This target is a bacterial type II toxin-antitoxin system mRNA interferase toxin of the RelE/StbE family, and the sequence shown may be one domain of it.

Target sequence: MSPRFERQLKRFYRRNPQLRQRVRETFRSLELDPFQPRLRLHALRGNFEGFHAVRIDYSNRIILTLRIETKSIRLIDIGSHDEVYR

Starting nanobody, numbered sequentially from its first residue: QVQLVESGGGLVRTGGSLRLSCAASGSSDSIDFAKWYRQAPGLQREWIATILDGDPSAYASSVEGRFTGSRENEETVYLYLNNLEPEDTAVYYCEVFISEDSRNYWGQGTQVTVSS

This is the structural model for those sequences.
Amino acid sequence: MSPRFERQLKRFYRRNPQLRQRVRETFRSLELDPFQPRLRLHALRGNFEGFHAVRIDYSNRIILTLRIETKSIRLIDIGSHDEVYR
Amino acid sequence: QVQLVESGGGLVRTGGSLRLSCAASGSSDSIDFAKWYRQAPGLQREWIATILDGDPSAYASSVEGRFTGSRENEETVYLYLNNLEPEDTAVYYCEVFISEDSRNYWGQGTQVTVSS
């Protein structure tokens, strides 16, 4: 887990304490299979070009790197749709 | 007014290396995101790197392992180009986002030419 993600996760939990369980379920889903349709994995454009996002709920996303060759994922950021698509 | 100054381009032989820099001037605010692009003659502009503060950067597959981005400070971003090939010949552009301005800024580009 990157230092950036740890900072952003702490801030996200402070702003959205009710979403702790949903975020943990999203982490478990990512560990099992990041390509599950419910995660809605997709490439980002704009400031996060080169990164991907998965869905937590209607309003919130996790930003990550995905390297298919090594099947590795690094969590980068967590936040609202507006912050991700800025 | 913020202005970006790109530098570090030039002529280099195959296998050589260059360091490109992108410096924001005219603002005391820090760069939040920096992106590098390149455009070869007759081709569309290609995204090649996104540089974050203190975290993993992202790279296009065509340059992964050969190019490395870093930040010198809050106002300057580097792109290290290693093991250059003639196909890397292009004008290289930097785009930065400064959140205090809520704006993206572009440089005018720096030419990289890789000879055989």

Every structure and every ranking below was computed by a model, and none of it should be taken as a laboratory result.

The first design carried three swaps together, K35L + L52S + P56A, and was predicted to bind more weakly than the starting nanobody. Lys35 sits in CDR1, while Leu52 and Pro56 sit in CDR2. The swaps exchanged a positive charge for a greasy side chain, a greasy one for a small polar one, and a rigid proline for a small alanine. The model could not place either version reliably on the target, so there were no dependable contacts to compare and no way to say which swap did the harm. The starting nanobody remained the working design.

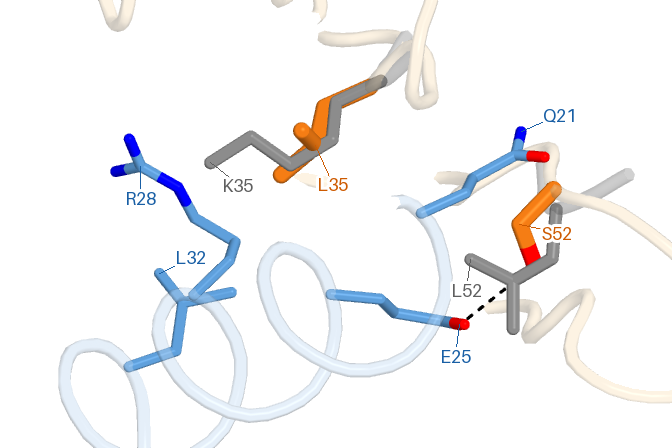
K35L and L52S, with the old side chains in gray, the new ones in orange, and the target's Gln21, Glu25, Arg28 and Leu32 in blue. In every panel, a dashed line is a polar contact in that particular model; the discussion ignores those that don't recur across predictions.

S57A came next, a single swap in CDR2, and it was inferior to the starting nanobody by the score. Serine and alanine are close in size; the main difference is that alanine lacks the hydroxyl group and so cannot form a side-chain hydrogen bond. Whether that mattered here is unknown, because again neither version had a trustworthy placement on the target. The result is a ranking without a structural explanation. Ser57 was kept, and the working design did not change.

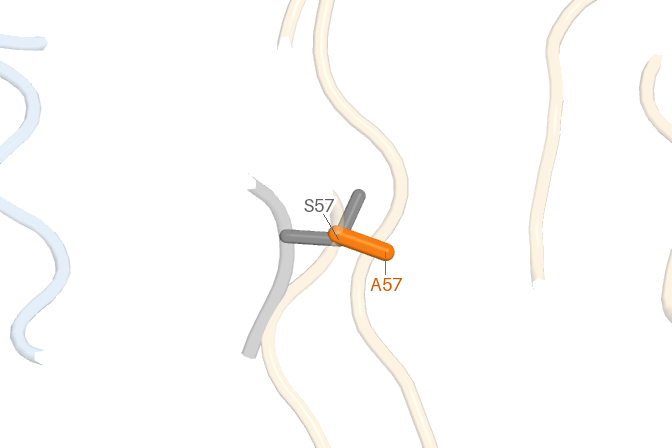
S57A in CDR2, where no target residue is close enough to be drawn.

The next design changed one residue in CDR1, F33I, and outperformed the starting nanobody in silico. With Phe33, the model had found no reliable pose. With Ile33, it did, and the new side chain rested against the target's Asn47 and Phe48. Isoleucine is still greasy but is smaller than phenylalanine and has no ring, so it may simply fit this spot more easily. That is an inference, since there was no dependable earlier pose to compare with. F33I was carried forward, and the nanobody containing it became the working design.

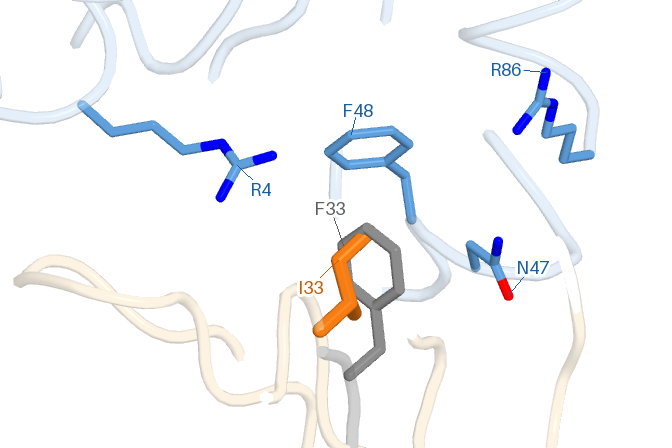
F33I in CDR1, near the target's Arg4, Asn47, Phe48 and Arg86.

N104R was tried on this new working design and was expected to reduce affinity by a wide margin. Asn104 lies in CDR3, where its side chain formed a hydrogen bond with the target's Asn47. Once arginine took its place, the confident pose disappeared, and that hydrogen bond went with it. Arginine can also form hydrogen bonds, but it is much longer than asparagine and carries a positive charge. Its size, its charge or both were probably a poor match for a place that had held a compact, neutral side chain. The swap was dropped.

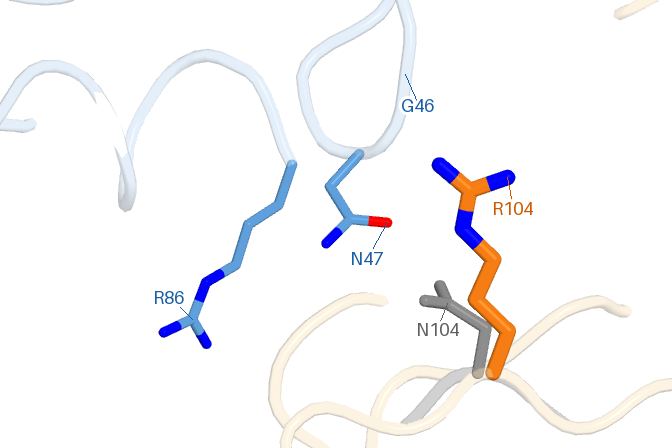
N104R in CDR3, near the target's Gly46, Asn47 and Arg86.

The same position was then given an aromatic side chain, N104Y, and this design too was predicted to bind far more weakly than the working design. The starting contact was the one just described, the hydrogen bond from the binder's Asn104 to the target's Asn47. Tyrosine has a hydroxyl group, so it is not without polar character, but it is neutral and much bulkier than asparagine. The reliable pose was lost once more. Because a charged and an uncharged replacement both failed in the model, size is the likelier common problem. Asn104 stayed in place.

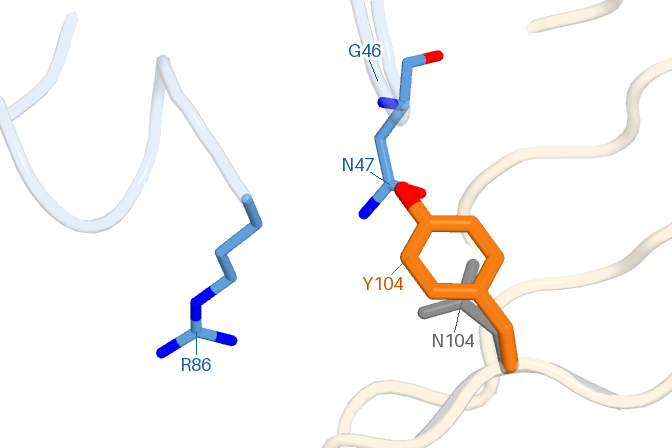
N104Y in CDR3, near the target's Gly46, Asn47 and Arg86.

K35Q returned to CDR1 and underperformed badly in silico. In the working design, the side chain of Lys35 made a hydrogen bond to the backbone of the target's Gly46 and lay against Asn47. Gln35 is polar and can form hydrogen bonds, yet the model no longer settled on a confident placement. What glutamine lacks is lysine's positive charge and some of its length, and the prediction suggests that at least one of these is needed here. Lys35 was retained, and the working design was still the one with Ile33.

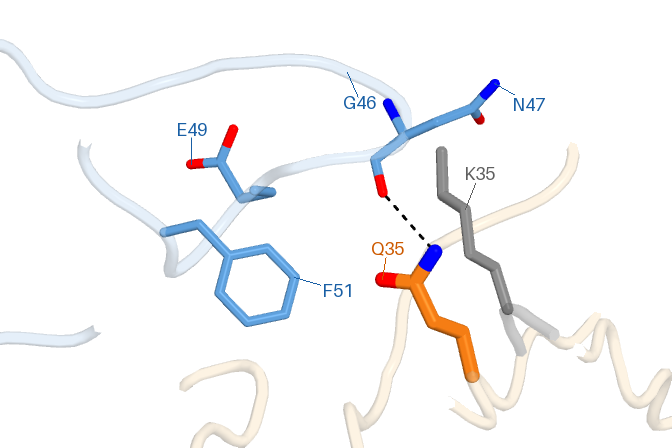
K35Q in CDR1, near the target's Gly46, Asn47, Glu49 and Phe51.

Three swaps were then combined, S28G + P56Y + E100R, and the result was superior to the working design by the score. Residue 28 is in CDR1, 56 in CDR2 and 100 in CDR3. Neither residue 28 nor residue 100 had a steady contact with the target before or after. The visible change was at 56. Pro56 had touched the target's Arg74 and Ile76; Tyr56 kept both, added Ser2 and Arg4, and made a hydrogen bond to the backbone of Arg4. Elsewhere, Asp32 exchanged a salt bridge with Arg4 for one with Arg86, Leu52 came to rest on Phe48, and Asp53 lost its salt bridge with Arg7. The larger aromatic side chain plausibly helped, but the three swaps were never separated. All three were carried into the new working design.

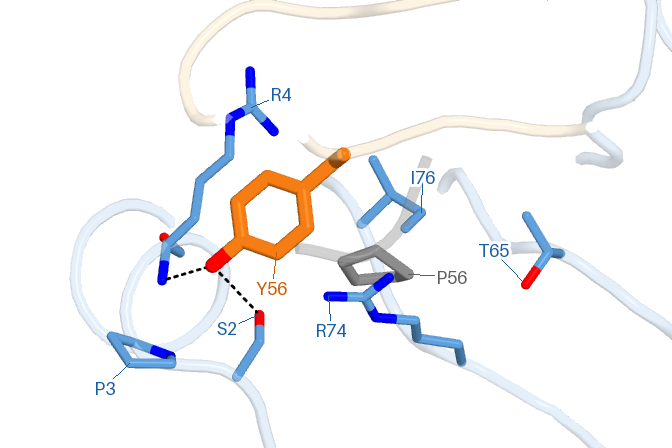
P56Y in CDR2, near the target's Ser2, Pro3, Arg4, Thr65, Arg74 and Ile76.

Y56I tested the new tyrosine and came out about level with the working design, neither clearly better nor clearly worse. Ile56 gave up the hydrogen bond to the backbone of Arg4 along with the contacts to Ser2 and Arg74. It kept Arg4 and Ile76 and gained the target's Phe51. A greasy contact with Phe51 may have made up for the polar ones that were lost. With no predicted advantage, the swap was not adopted, and Tyr56 stayed.

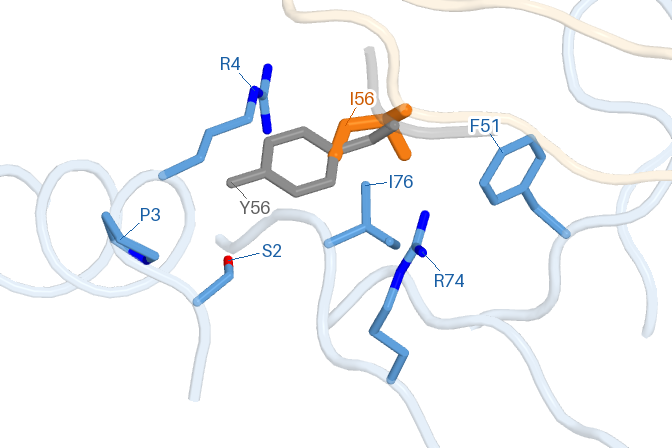
Y56I in CDR2, near the target's Ser2, Pro3, Arg4, Phe51, Arg74 and Ile76.

A58G, also in CDR2, was predicted to bind more weakly than the working design. Ala58 lay against the target's Gly50 and Phe51. Glycine has no side chain beyond a hydrogen, so it removes the methyl group that could make this contact, and it also makes the loop more flexible. The model no longer found a confident pose. Losing even this small greasy contact appears to have had a cost. Ala58 was kept.

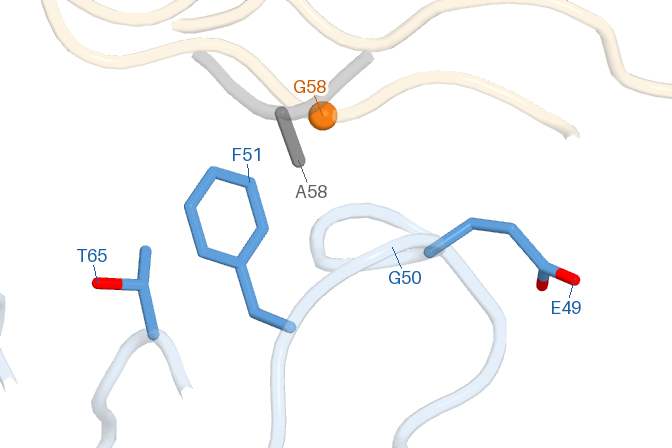
A58G in CDR2, near the target's Glu49, Gly50, Phe51 and Thr65.

A58M went the other way in size at the same position, and it too was inferior to the working design by the score. Met58 kept the contacts with the target's Gly50 and Phe51 and even added Thr65. The whole pose shifted, however. Asp32 lost its salt bridge with Arg86, and Tyr56 no longer touched Arg4. Methionine is much longer than alanine, so making room for it may have disturbed better contacts elsewhere. A local gain in contact did not amount to a better predicted binder, and Ala58 remained.

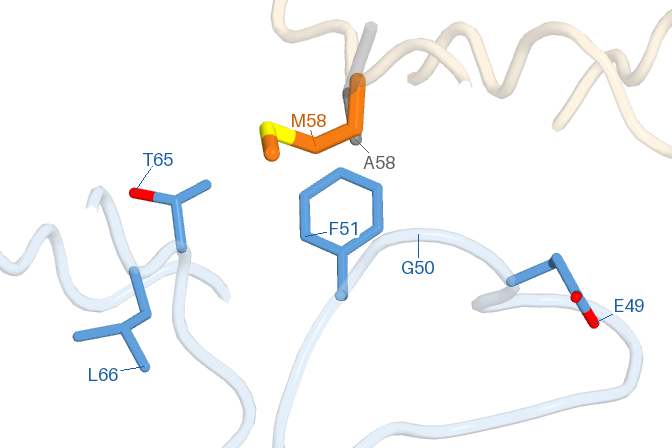
A58M in CDR2, near the target's Glu49, Gly50, Phe51, Thr65 and Leu66.

The next design joined S57D + A58N in CDR2 with F97V in CDR3, and it was expected to hurt binding severely. Beforehand, Ser57 made only faint contact with the target's Phe51 and Thr65, Ala58 lay against Gly50 and Phe51, and Phe97 rested on Asn47. Afterwards, none of the three had a dependable placement. The swaps put a negative charge and a polar side chain beside a greasy part of the target and trimmed an aromatic ring to a small side chain. Any of these could plausibly do harm, and the design cannot show which did. None was carried forward.

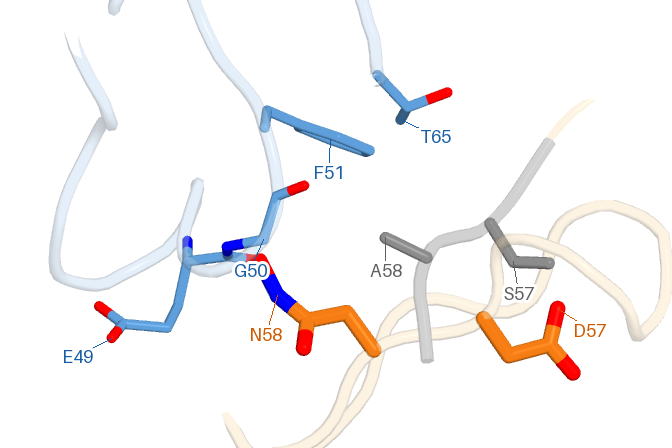
A58N and S57D in CDR2, near the target's Glu49, Gly50, Phe51 and Thr65.

Y56F removed only the hydroxyl group from Tyr56, and the design was predicted to bind more weakly than the working design. Phe56 still lay against the same four target residues, Ser2, Arg4, Arg74 and Ile76. What disappeared was the hydrogen bond to the backbone of Arg4 and, away from the swap, the salt bridge between Asp32 and Arg86. Unlike isoleucine, phenylalanine gained no new contact in exchange, which may be why it ranked lower. Tyr56 was kept.

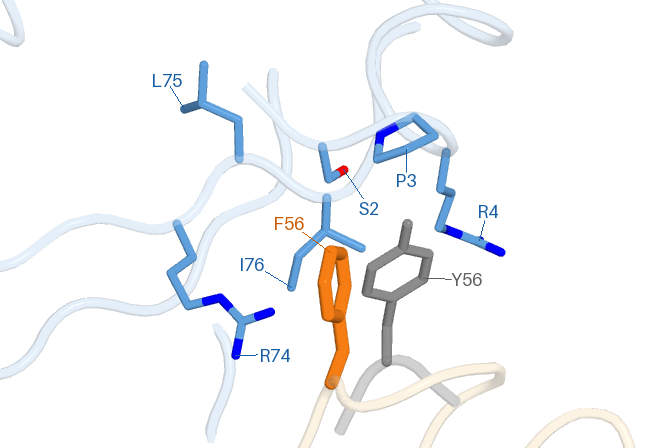
Y56F in CDR2, near the target's Ser2, Pro3, Arg4, Arg74, Leu75 and Ile76.

S99R, in CDR3, was expected to enhance affinity over the working design. Ser99 had no steady contact with the target. Arg99 reached the target's Arg86 and lay against it, even though the two carry the same charge. Like charges repel, so any benefit presumably came from the packing of the long side chain, and the contacts alone do not settle the matter. S99R was carried forward, giving a new working design.

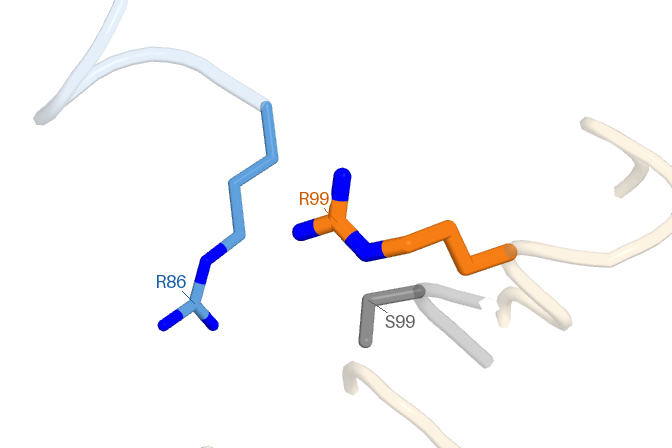
S99R in CDR3, near the target's Arg86.

T50Y was then tried at the start of CDR2, and it underperformed the working design by a large margin in silico. The side chain of Thr50 made a hydrogen bond to the backbone of the target's Glu49 and also touched Phe51. Tyrosine keeps a hydroxyl group but places it at the end of a bulky ring. The model lost its confident pose, and both contacts went with it. The small threonine probably fits a space that a large aromatic side chain cannot. Thr50 stayed.

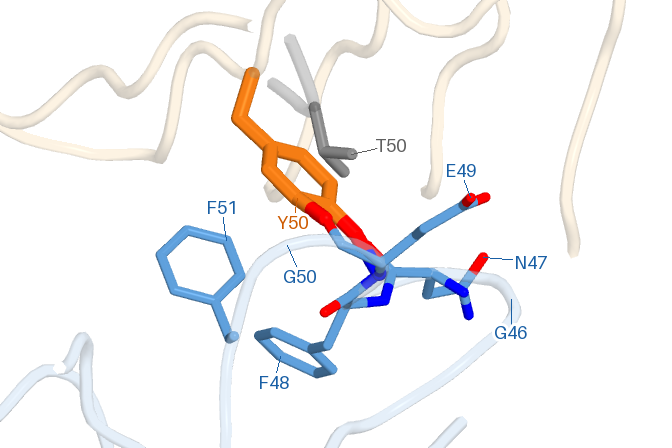
T50Y in CDR2, near the target's Gly46, Asn47, Phe48, Glu49, Gly50 and Phe51.

Four swaps were made together next, S30G + D53E + G54E + S102G, and the design was predicted to bind more tightly than the working design. Residue 30 is in CDR1, 53 and 54 are in CDR2, and 102 is in CDR3. Asp53 had held a salt bridge with the target's Arg4, and Glu53 did not. The neighboring Asp55 took over that salt bridge, and the backbone of Tyr59 gained a hydrogen bond to Arg67. None of the four new residues had a steady contact of its own. The extra negative charge in CDR2 may suit the nearby arginines, but the credit cannot be divided among the swaps. All four were carried into the new working design.

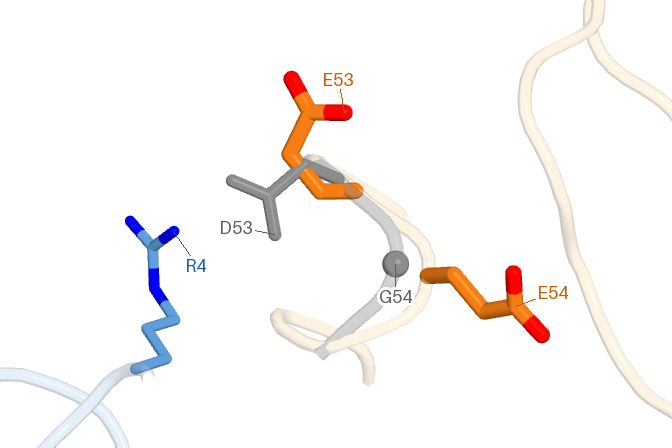
D53E and G54E in CDR2, near the target's Arg4.

K35S + L52Q + Y59E formed the next design, which was inferior to the working design by a wide margin. Lys35 had by now added a salt bridge with the target's Glu49 to its hydrogen bond with the backbone of Gly46, and it touched Asn47 and Glu49. Ser35 kept only a faint contact with Asn47. Leu52 had rested on Phe48 and Phe51; Gln52 gave that up for a hydrogen bond to Arg86. At 59, the backbone hydrogen bond to Arg67 was lost, and so was the salt bridge from Asp55 to Arg4, although Asp55 now touched Ser2. The loss of charge at 35 and of greasy contact at 52 both plausibly hurt, but the swaps were not tested apart. None was kept.

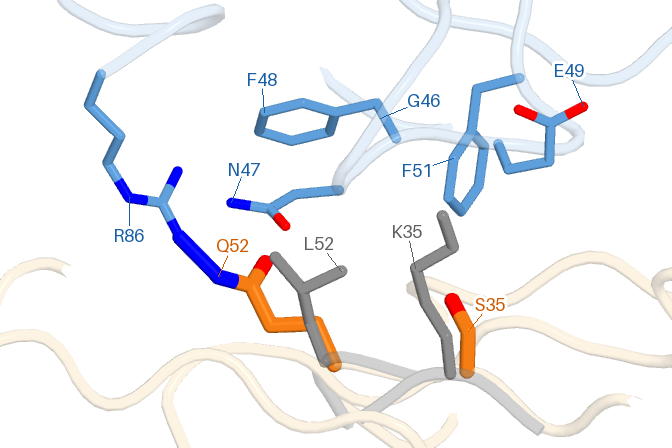
K35S in CDR1 and L52Q in CDR2, near the target's Gly46, Asn47, Phe48, Glu49, Phe51 and Arg86.

Y56L was tested on the same working design and was expected to reduce affinity greatly. By this stage, Tyr56 was in contact with the target's Arg4, Phe48, Phe51, Ile76 and Asp77. Leu56 kept only Arg4 and Ile76. The salt bridge from Asp55 to Arg4 and the backbone hydrogen bond from Tyr59 to Arg67 also disappeared, while Glu53 gained a salt bridge with Arg4. Leucine is greasy but smaller than tyrosine and has no ring, so it probably covered too little of this surface. Tyr56 was retained.

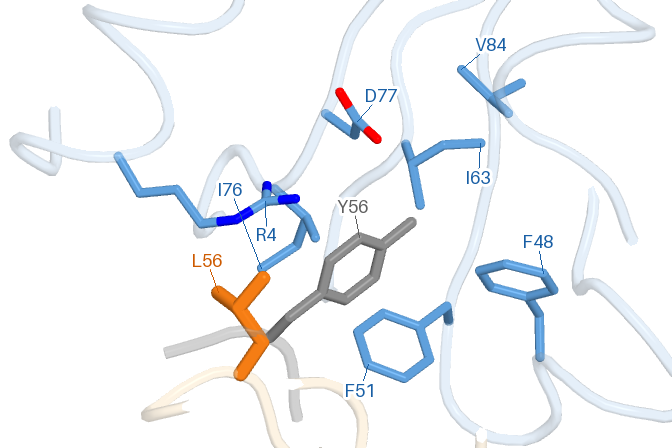
Y56L in CDR2, near the target's Arg4, Phe48, Phe51, Ile63, Ile76, Asp77 and Val84.

The best design overall was therefore the one carrying F33I, S28G + P56Y + E100R, S99R and S30G + D53E + G54E + S102G. It was predicted to bind far more tightly than the starting nanobody, and the model placed it on the target with confidence.

Final nanobody: QVQLVESGGGLVRTGGSLRLSCAASGSGDGIDIAKWYRQAPGLQREWIATILEEDYSAYASSVEGRFTGSRENEETVYLYLNNLEPEDTAVYYCEVFIRRDGRNYWGQGTQVTVSS

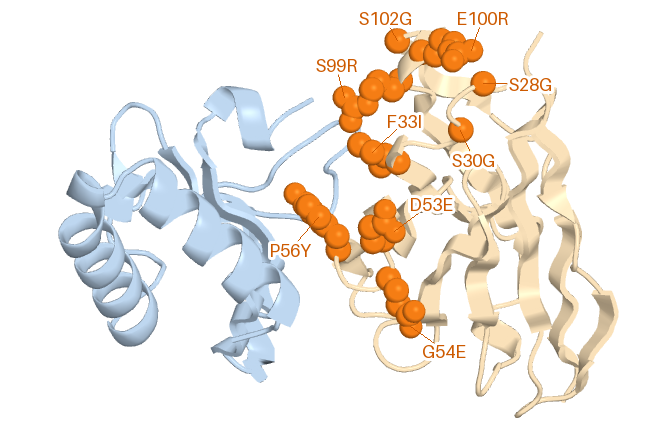
The whole final complex, with the target in pale blue, the binder in pale orange, and the side chains that differ from the start as orange spheres.

Taken together, the predictions favor a binder that covers the target's loop from Gly46 to Phe51 with small or greasy side chains and meets the arginines around it with negative charge.

In CDR1, they favor isoleucine over phenylalanine at 33, against Asn47 and Phe48. At 35 they favor lysine, which is long and positive and can reach both the backbone of Gly46 and the acidic Glu49. Glutamine alone was much worse there, and leucine and serine also appeared in designs that ranked lower, though alongside other swaps. Asp32 pairs with Arg86 in the final model, but it was never varied.

In CDR2, position 50 wants a compact side chain such as threonine, which can form a hydrogen bond, and not tyrosine. Position 58 wants alanine: glycine was too little and methionine too much. Leu52 offers a greasy contact with Phe48 and Phe51, and polar replacements appeared only in poorer designs that also held other swaps. At 56, tyrosine is the safest choice. Isoleucine was about equal in an earlier working design, while phenylalanine was worse and leucine much worse, so being greasy is not enough by itself. Asp55 supplies a negative charge for Arg4, though it too was never tested directly.

In CDR3, a compact asparagine at 104 suits Asn47, and both large replacements were heavily penalized. Arginine at 99 was favored despite facing Arg86, a reminder that a simple charge rule can miss part of the picture.

The main things to avoid are bulky side chains at 50, 58 and 104 and the loss of the positive charge at 35. The benefits of the grouped swaps at 28, 30, 53, 54, 100 and 102 remain unassigned, since none of those residues touches the target steadily in the model.